# Mutating a helical minibinder against an HPr family protein

The target is an HPr family phosphocarrier protein from Planctomycetales, and the binder is a helical miniprotein of 88 residues. All structures and binding outcomes described here come from computation, and none has been measured.

Target sequence: MSEESARADVVVSNPHGLHLRPAYLLAGVAEKFHSKVELIKDGERVDAKSILSIAGLGAECGTKLQIAAKGADAQAAVNALLDLFEKELNREPKEGDSSTEEALRGAPESLD

Starting design: SSKRDKLRRYIRILRELYEIFRRVVRRPDPDPEELRELMRIVRRVIREAREFLREDEDEDEEDDELIRIIRQILKDILELLDEVEKQQ

Here is the predicted structure of the unmutated complex.
């Protein structure tokens, strides 16, 4: 009743993997939920509310992950993270985006 | 993965963050919204790194080379953050 579990599989499809900006966005969404939320890569479990833990996972484009949540809002947490993986992490740079935002995504190609 | 591998990953991430932060700050006319977002990320990462060091601190690990490197990178980031905030 107050404890539920939810899981979902996802493939990292953003070209540069789960670097600083995707990790920041994931952690920010995950923090909104009361549930314990984890990302799992090849058996390694990390706190999905931690930027360093997510970025340290080293999940490159094509990496298979599992989202796992436990708590009163576990399914809502999983759904929110799935939506983020599909929509925000893979979005094309918007008007006004800069080379700094690309670098935070893990592509520091336009350095001066 | 081992604790040591995790520490090396954090070092790489923190160095990347520091380098990005330095480059943005040194631009002649940085976008204010871009700088504000970067500073939010920087502050959040510093907080997490400090918590990590506090939770995993062990007397035997206090002099560990990798832990000392993380502390130095955090010090460098904090000094740069302080300089930017004084200009605000």
């Amino acid at each position: 009743m107050s404890e539920e579990s939810a899981r979902a599989d996802v493939v990292v499809s953003n070209p540069h993997g789960l670097h600083l900006r995707p990790a920041y966005l994931l952690a920010g969404v995950a923090e909104k939920f009361h549930s314990k939320v984890e990302l799992i890569k090849d058996g390694e479990r990390v706190d999905a509310k931690s930027i360093l833990s997510i970025a340290g996972l080293g999940a490159e484009c094509g990496t298979k992950l599992q989202i796992a949540a436990k708590g009163a809002d576990a399914q809502a947490a999983v759904n929110a993270l799935l939506d983020l993986f599909e929509k925000e992490l893979n979005r094309e740079p918007k008007e006004g985006d800069s080379s700094t935002e690309e670098a935070l995504r893990g592509a520091p190609e336009s350095l001066d | 993965s081992s604790k040591r591998d995790k520490l090396r990953r954090y070092i790489r991430i923190l160095r990347e963050l520091y380098e990005i932060f330095r480059r943005v700050v040194r631009r002649p006319d940085p976008d204010p919204e871009e700088l504000r977002e970067l500073m939010r990320i920087v502050r959040r990462v510093i907080r997490e790194a400090r918590e990590f060091l506090r939770e995993d601190e062990d007397e035997d690990e206090e002099d560990d080379e990798l832990i000392r490197i993380i502390r130095q990178i955090l010090k460098d980031i904090l000094e740069l953050l302080d300089e930017v905030e004084k200009q605000q």

The binder lies against the target with its first two helices. From helix 1, Tyr10, Ile13 and Leu17 cover a hydrophobic patch formed by the target's Leu20, Leu52 and Ala55, while Arg9 makes a salt bridge with target Glu44. From helix 2, Glu37 and Arg44 pair with target Arg21 and Glu31, Ile41 rests on target Tyr24, and Val45 and Glu48 meet the target's Ser50 to Leu52 segment. Around its first loop, the binder also touches the target's C-terminal tail.

Each variant is compared with the working design, the best one found up to that point.

## I13M and E48G

Together, I13M and E48G probably impair binding severely. No reliable complex emerges. Binder Ile13 sat against target Leu20 and Ala55, while Glu48 hydrogen-bonded to target Ser50 and the backbone of Ile51 and Leu52. Glycine cannot make these side-chain bonds and tends to destabilize helices, although the methionine may share the blame.

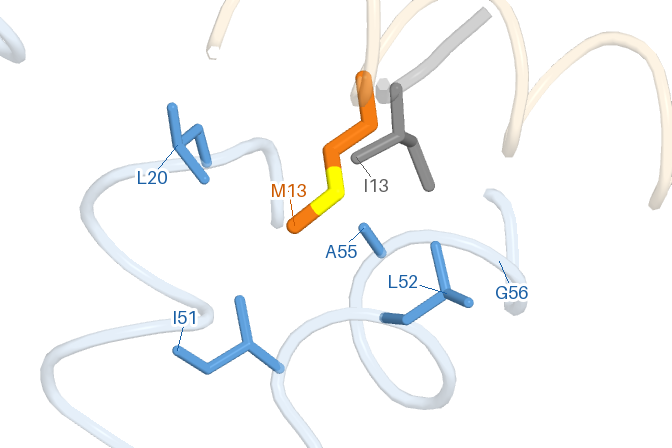
I13M beside target Leu20, Leu52 and Ala55, with the old side chain in gray, the new one in orange and target residues in blue. Throughout, dashed lines are the polar contacts of just the one model drawn; the text follows the consensus of the predictions, so the two can differ.

## S2P, I20R, R27Q and R44F

The computed result for S2P, I20R, R27Q and R44F is weaker binding. The binder shifts, and its Phe44 trades arginine's salt bridge for packing on target Tyr24, Ala27, Glu31 and Ile51. Binder Arg20 loses most of isoleucine's contact with target Ala103 and Leu104, Gln27 gives up hydrogen bonds to the tail, and Pro2 makes no lasting contact.

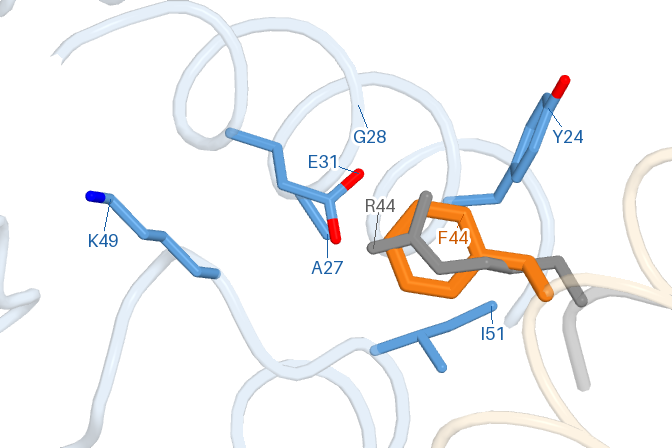
R44F among target Tyr24, Ala27, Glu31 and Ile51.

## E34R and E48Y

The predicted affinity conferred by E34R and E48Y trails far behind the working design's. The binder finds no dependable position. Its Glu34 had hydrogen-bonded to target Ser98 and Thr100, and Glu48 is again removed. Glutamate suits the start of a target helix, where backbone NH groups are exposed, and a bulky tyrosine is probably a poor substitute.

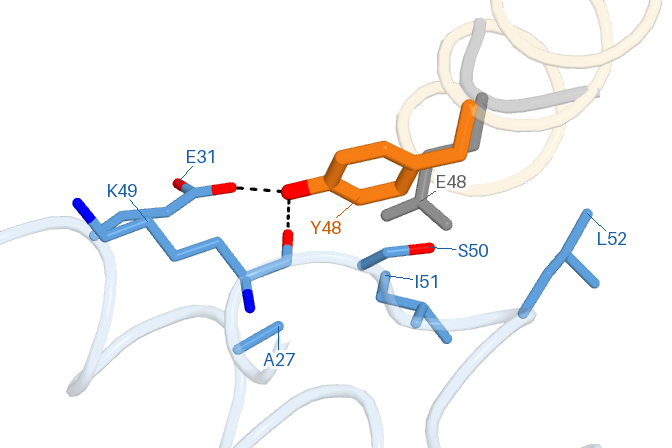
E48Y next to target Ser50, Ile51 and Leu52.

## I20L, E34D, M39R and R44F

After I20L, E34D, M39R and R44F, modelled affinity is reduced. Binder Leu20 preserves the packing on the tail, and Arg39 stays clear of the target. The shorter Asp34 keeps its bond to target Thr100 but loses Ser98, while Phe44 again replaces polar contacts with packing. No single cause stands out.

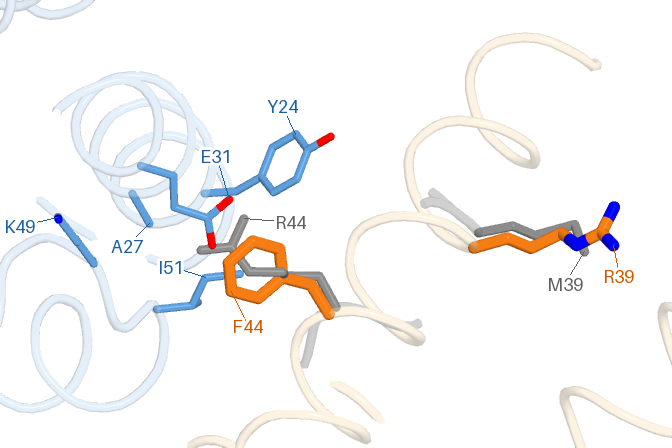
R44F and M39R, shown with target Tyr24, Glu31 and Ile51.

## Y10R, L17I, V24K and A49K

Set against the working design, the Y10R, L17I, V24K and A49K variant comes out far behind in predicted affinity. It has no well-defined complex. Binder Tyr10 had covered target Leu52 and hydrogen-bonded to Ser53, Leu17 had touched target Leu20, Val24 had met Thr100, and Ala49 had brushed Leu52. Three new positive charges, two of them beside hydrophobic Leu52, plausibly spoil this surface.

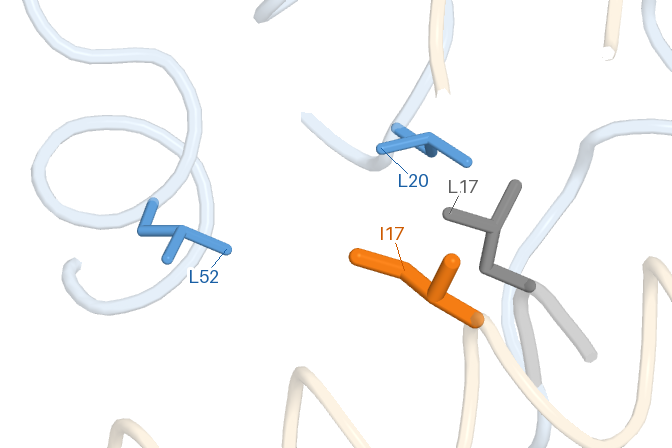
L17I near target Leu20 and Leu52.

## R27Q and R44F

R27Q with R44F probably makes little difference to binding. Binder Gln27 loses the tail hydrogen bonds, Phe44 spreads over target Tyr24, Ala27, Glu31 and Ile51, and binder Arg47 takes over the salt bridge to Glu31. An aromatic ring thus seems tolerable here. The earlier loss with this pair points to the accompanying S2P or I20R, more likely the latter since it lies at the interface.

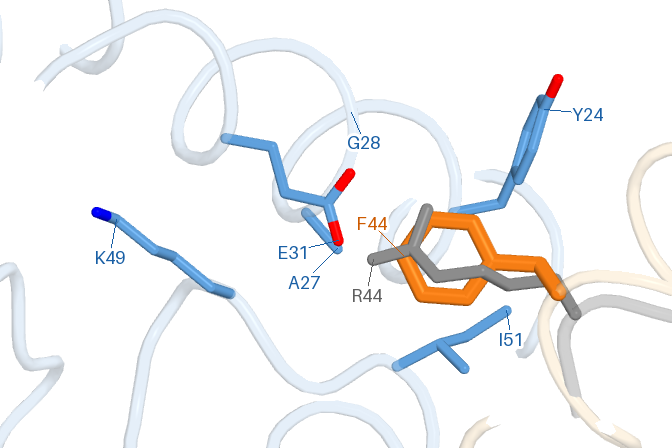
R44F against target Tyr24, Ala27, Glu31 and Ile51.

## I20Q and R23V

Tighter binding is computed for I20Q and R23V. Binder Gln20 only grazes target Leu104 and Arg105, and Val23 loses arginine's faint contact with Leu111, so the local contacts do not explain the gain. Elsewhere, binder Glu37 and Ile41 now pack against target Arg21, and Arg44 against Tyr24. Loosening the hold on the tail may let helix 2 settle onto the folded domain. Both mutations enter the working design.

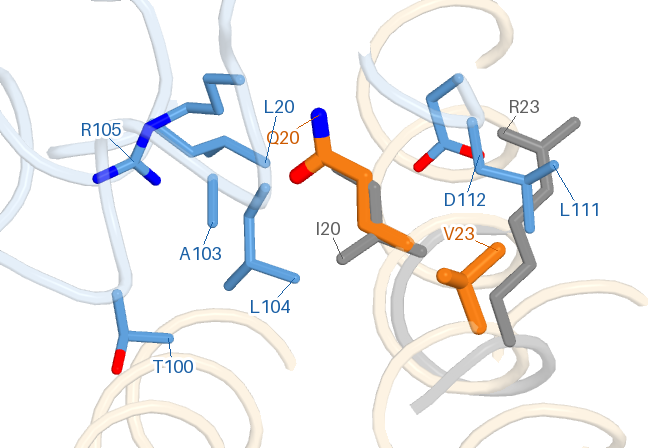
I20Q and R23V with target Ala103, Leu104, Arg105 and Leu111.

## R9Q and R44F

The affinity expected from R9Q and R44F trails that of the new working design. Binder Gln9 retains the contacts with target Gly56 but, being neutral, loses the salt bridge to target Glu44. Phe44 packs much as before. Because it was tolerated earlier, albeit in another background, the missing charge at position 9 is the likelier cause.

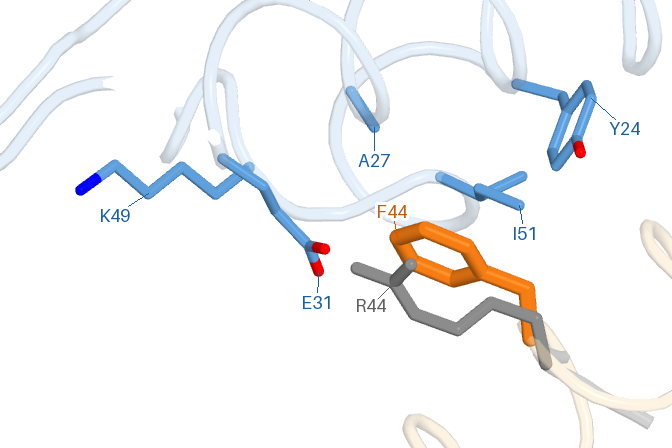
R44F alongside target Tyr24, Ala27, Glu31 and Ile51.

## V45R and E48H

Predicted affinity after V45R and E48H is sharply reduced. The complex cannot be placed with confidence. Binder Val45 had rested on target Ile51, an awkward spot for a long, charged arginine. Histidine at binder position 48 also lacks the carboxylate that engaged target Ser50 and the neighboring backbone.

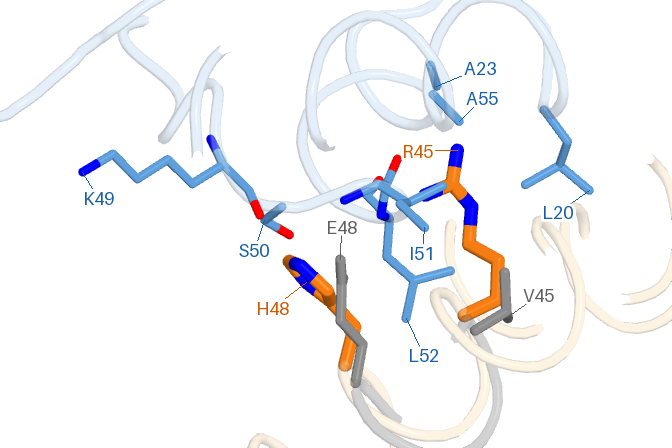
E48H and V45R, laid onto the earlier design's pose, with target Ser50, Ile51 and Leu52.

## E34Q, I41V, V45Y and E48I

The E34Q, I41V, V45Y and E48I variant comes out well behind the working design in modelled affinity. Its placement is uncertain. The replaced residues had contacted target Thr100, Arg21, Tyr24 and Ser50 to Leu52. Binder Ile48 has no side-chain hydrogen-bond acceptor, and Tyr45 may crowd target Ile51, though the effects cannot be separated.

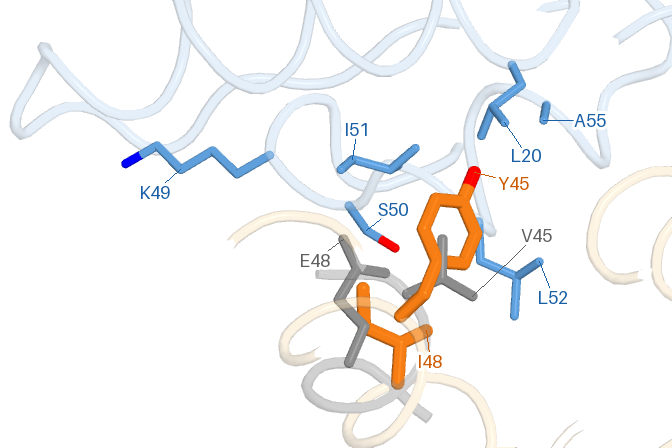
E48I and V45Y by target Ser50, Ile51 and Leu52.

## R9Y, L14W, R40Y and V45F

R9Y, L14W, R40Y and V45F probably impair binding greatly. No convincing arrangement is found. The binder loses Arg9's salt bridge to target Glu44, and large rings replace Leu14, Arg40 and Val45, which lay near target Leu52, Tyr24 and Ile51 respectively. This much added bulk may keep the helices from seating.

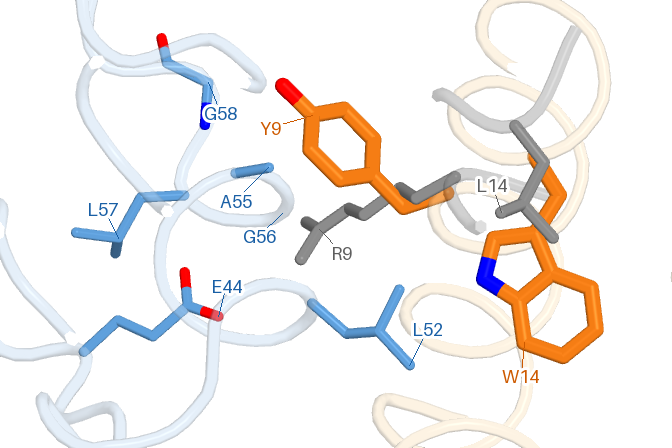
R9Y and L14W with target Glu44, Leu52 and Gly56.

## R27E, D31R, R44N and E48D

For R27E, D31R, R44N and E48D, the computation gives weaker binding. Neither loop residue, Glu27 nor Arg31, holds the target. Binder Asn44 keeps target Ile51 but loses Tyr24 and Glu31. Asp48 still bonds to the backbone of target Ile51, but no longer to Ser50 or Leu52. Unlike the earlier replacements at 48, it leaves a defined complex, suggesting that the carboxylate matters and that glutamate's extra length helps it reach.

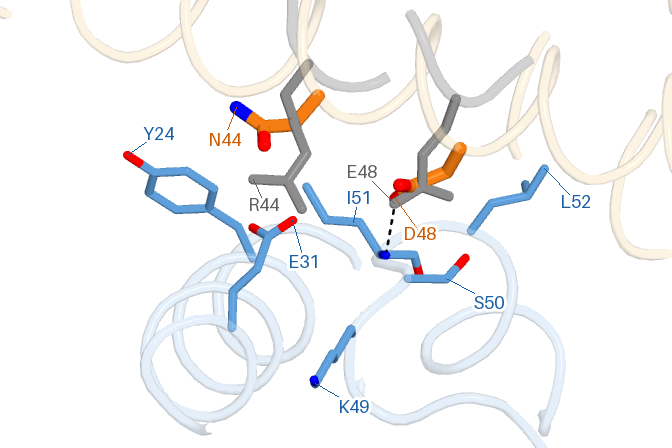
E48D and R44N with target Tyr24, Glu31, Ser50, Ile51 and Leu52.

## E19Y, V23Y, E37Q and A49W

The predicted affinity conferred by E19Y, V23Y, E37Q and A49W falls far short of the working design's. Binder Tyr19 newly packs on target Ala107 and Leu111, Tyr23 brushes the tail, and Trp49, like alanine, hardly meets target Leu52. Gln37 loses the salt bridge to target Arg21. The binder moves, and its Ile41, Arg44 and Val45 each lose a packing contact. Tail contacts seem poor compensation for those on the folded domain.

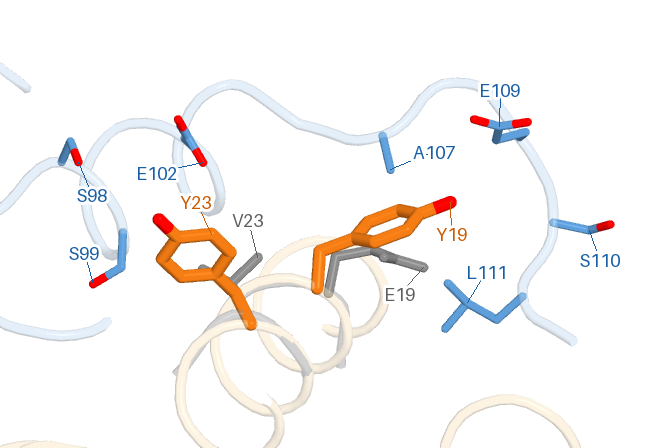
E19Y and V23Y, with the old binder laid onto the new pose, near target Ser99, Glu102, Ala107 and Leu111.

## L17A, E34D, E48R and F52D

Following L17A, E34D, E48R and F52D, expected affinity is much reduced. No trustworthy complex results. Binder Ala17 is probably too short to reach target Leu20 as leucine did, and Arg48 brings a positive charge to backbone groups that suit a negative one. Asp34 shortens a side chain that held target Thr100. Binder Phe52 had no lasting target contact, but replacing it might disturb the fold.

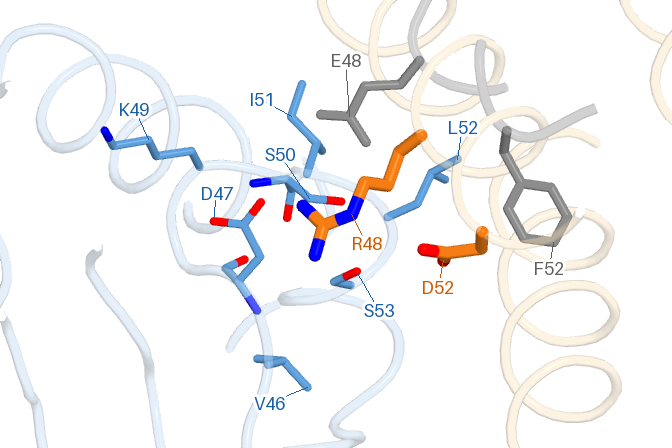
E48R and F52D, laid onto the earlier design's pose, with target Lys49, Ser50, Ile51 and Leu52.

## E34Y and E37W

Compared with the working design, the E34Y and E37W variant comes out behind in computed affinity. The binder shifts, and its Tyr34 loses target Thr100. Trp37 packs on target Arg21 and Tyr24 but cannot form a salt bridge. As with the E37Q variant, this suggests that Arg21 prefers an acidic partner.

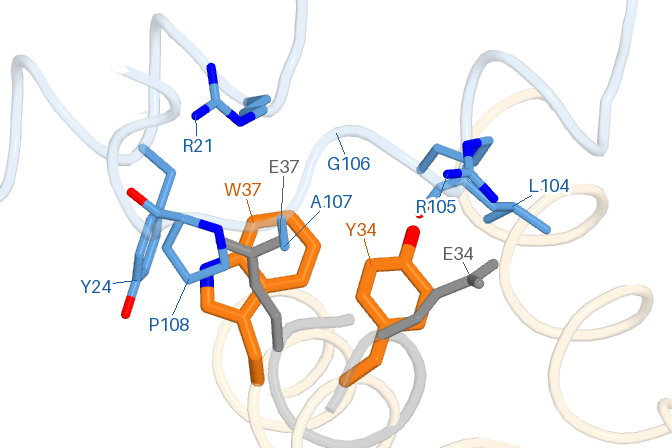
E37W and E34Y near target Arg21, Tyr24 and Leu104.

## V24L and I73V

V24L and I73V probably leave binding about the same. Neither binder position has a lasting target contact before or after these conservative changes. The binder moves, and its Ile13 picks up target Leu52, with no evident benefit.

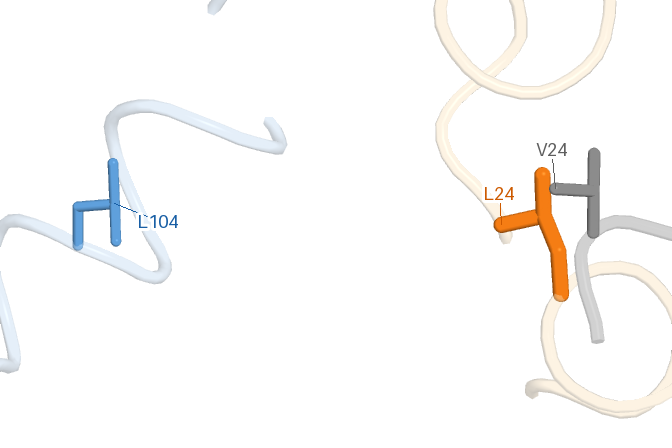
V24L with target Leu104.

## R40N and R44W

The calculation for R40N and R44W gives tighter binding. Binder Trp44 gives up the salt bridge but covers target Tyr24, Ala27, Gly28, Glu31 and Ile51. Small alanine and glycine residues leave room on a helix surface, which the broad indole ring plausibly fills. Binder Asn40 now packs on Tyr24, which arginine only grazed, and so does Glu37. Phenylalanine at 44 never came with a gain, so the larger ring, Asn40 or both may be responsible. The pair is carried forward.

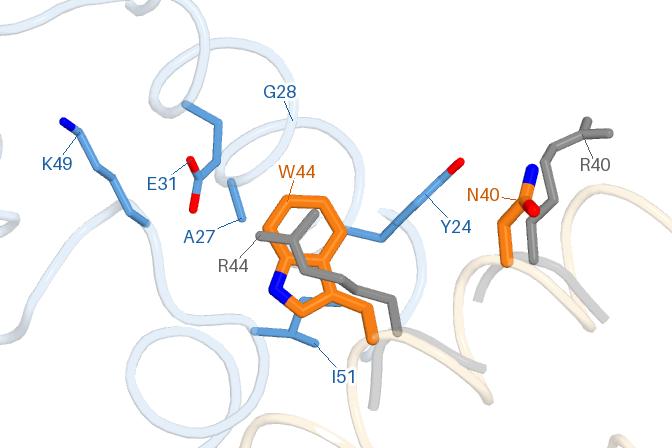
R44W and R40N with target Tyr24, Ala27, Gly28, Glu31 and Ile51.

## D5R, I13V, L14M and V45I

The modelled affinity conferred by D5R, I13V, L14M and V45I exceeds that of the working design. Binder Arg5 adds a second salt bridge to target Glu44, where aspartate made no contact. Val13 keeps target Leu52 and Ala55 but releases Leu20, Met14 lightly touches Leu52, and Ile45 packs on Ile51 and Leu52 as valine did. Binder Tyr10 regains its hydrogen bond to target Ser53, and Arg12 gains one to the Gly56 backbone. The extra charge pair is a plausible contributor, but it is not tested alone. All four mutations are kept.

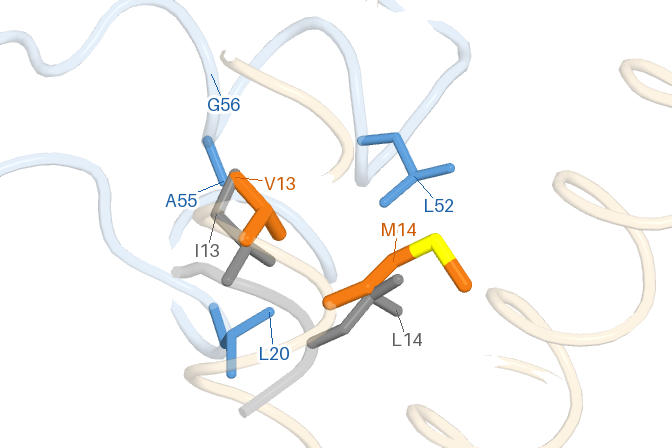
I13V and L14M beside target Leu20, Leu52 and Ala55.

## The final design

The best design overall carries D5R, I13V, L14M, I20Q, R23V, R40N, R44W and V45I. It is predicted to bind far better than the starting design, with a confidently modelled interface.

Final sequence: SSKRRKLRRYIRVMRELYEQFRVVVRRPDPDPEELRELMNIVRWIIREAREFLREDEDEDEEDDELIRIIRQILKDILELLDEVEKQQ

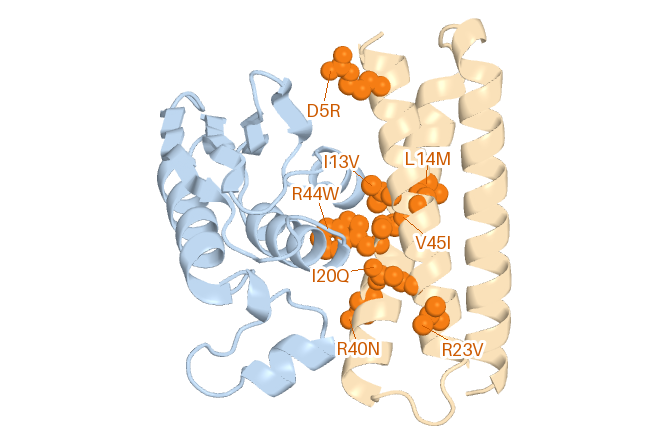
The final complex, with the target in pale blue, the binder in pale orange and the side chains that differ from the start as orange spheres.

## What this target wants from a binder

The predictions favor glutamate at binder position 48, bonded to target Ser50 and the backbone of Ile51 and Leu52. Every variant that replaces it fares worse, although each also carries other mutations. They also favor complementary charges at the edges: arginines at binder positions 5 and 9 for target Glu44, and glutamate at 37 for target Arg21.

In between, the favored surface is mostly hydrophobic. Binder Tyr10 and moderately sized aliphatic residues at 13, 17, 41 and 45 cover target Leu20, Tyr24, Ile51, Leu52 and Ala55. Tryptophan at 44, accompanied by Asn40, suits the patch around target Tyr24 and Gly28.

The predictions argue against bulky or charged residues at binder position 45, against removing the charges at 9, 37 and 48, and against pursuing the target's tail at the expense of its folded domain.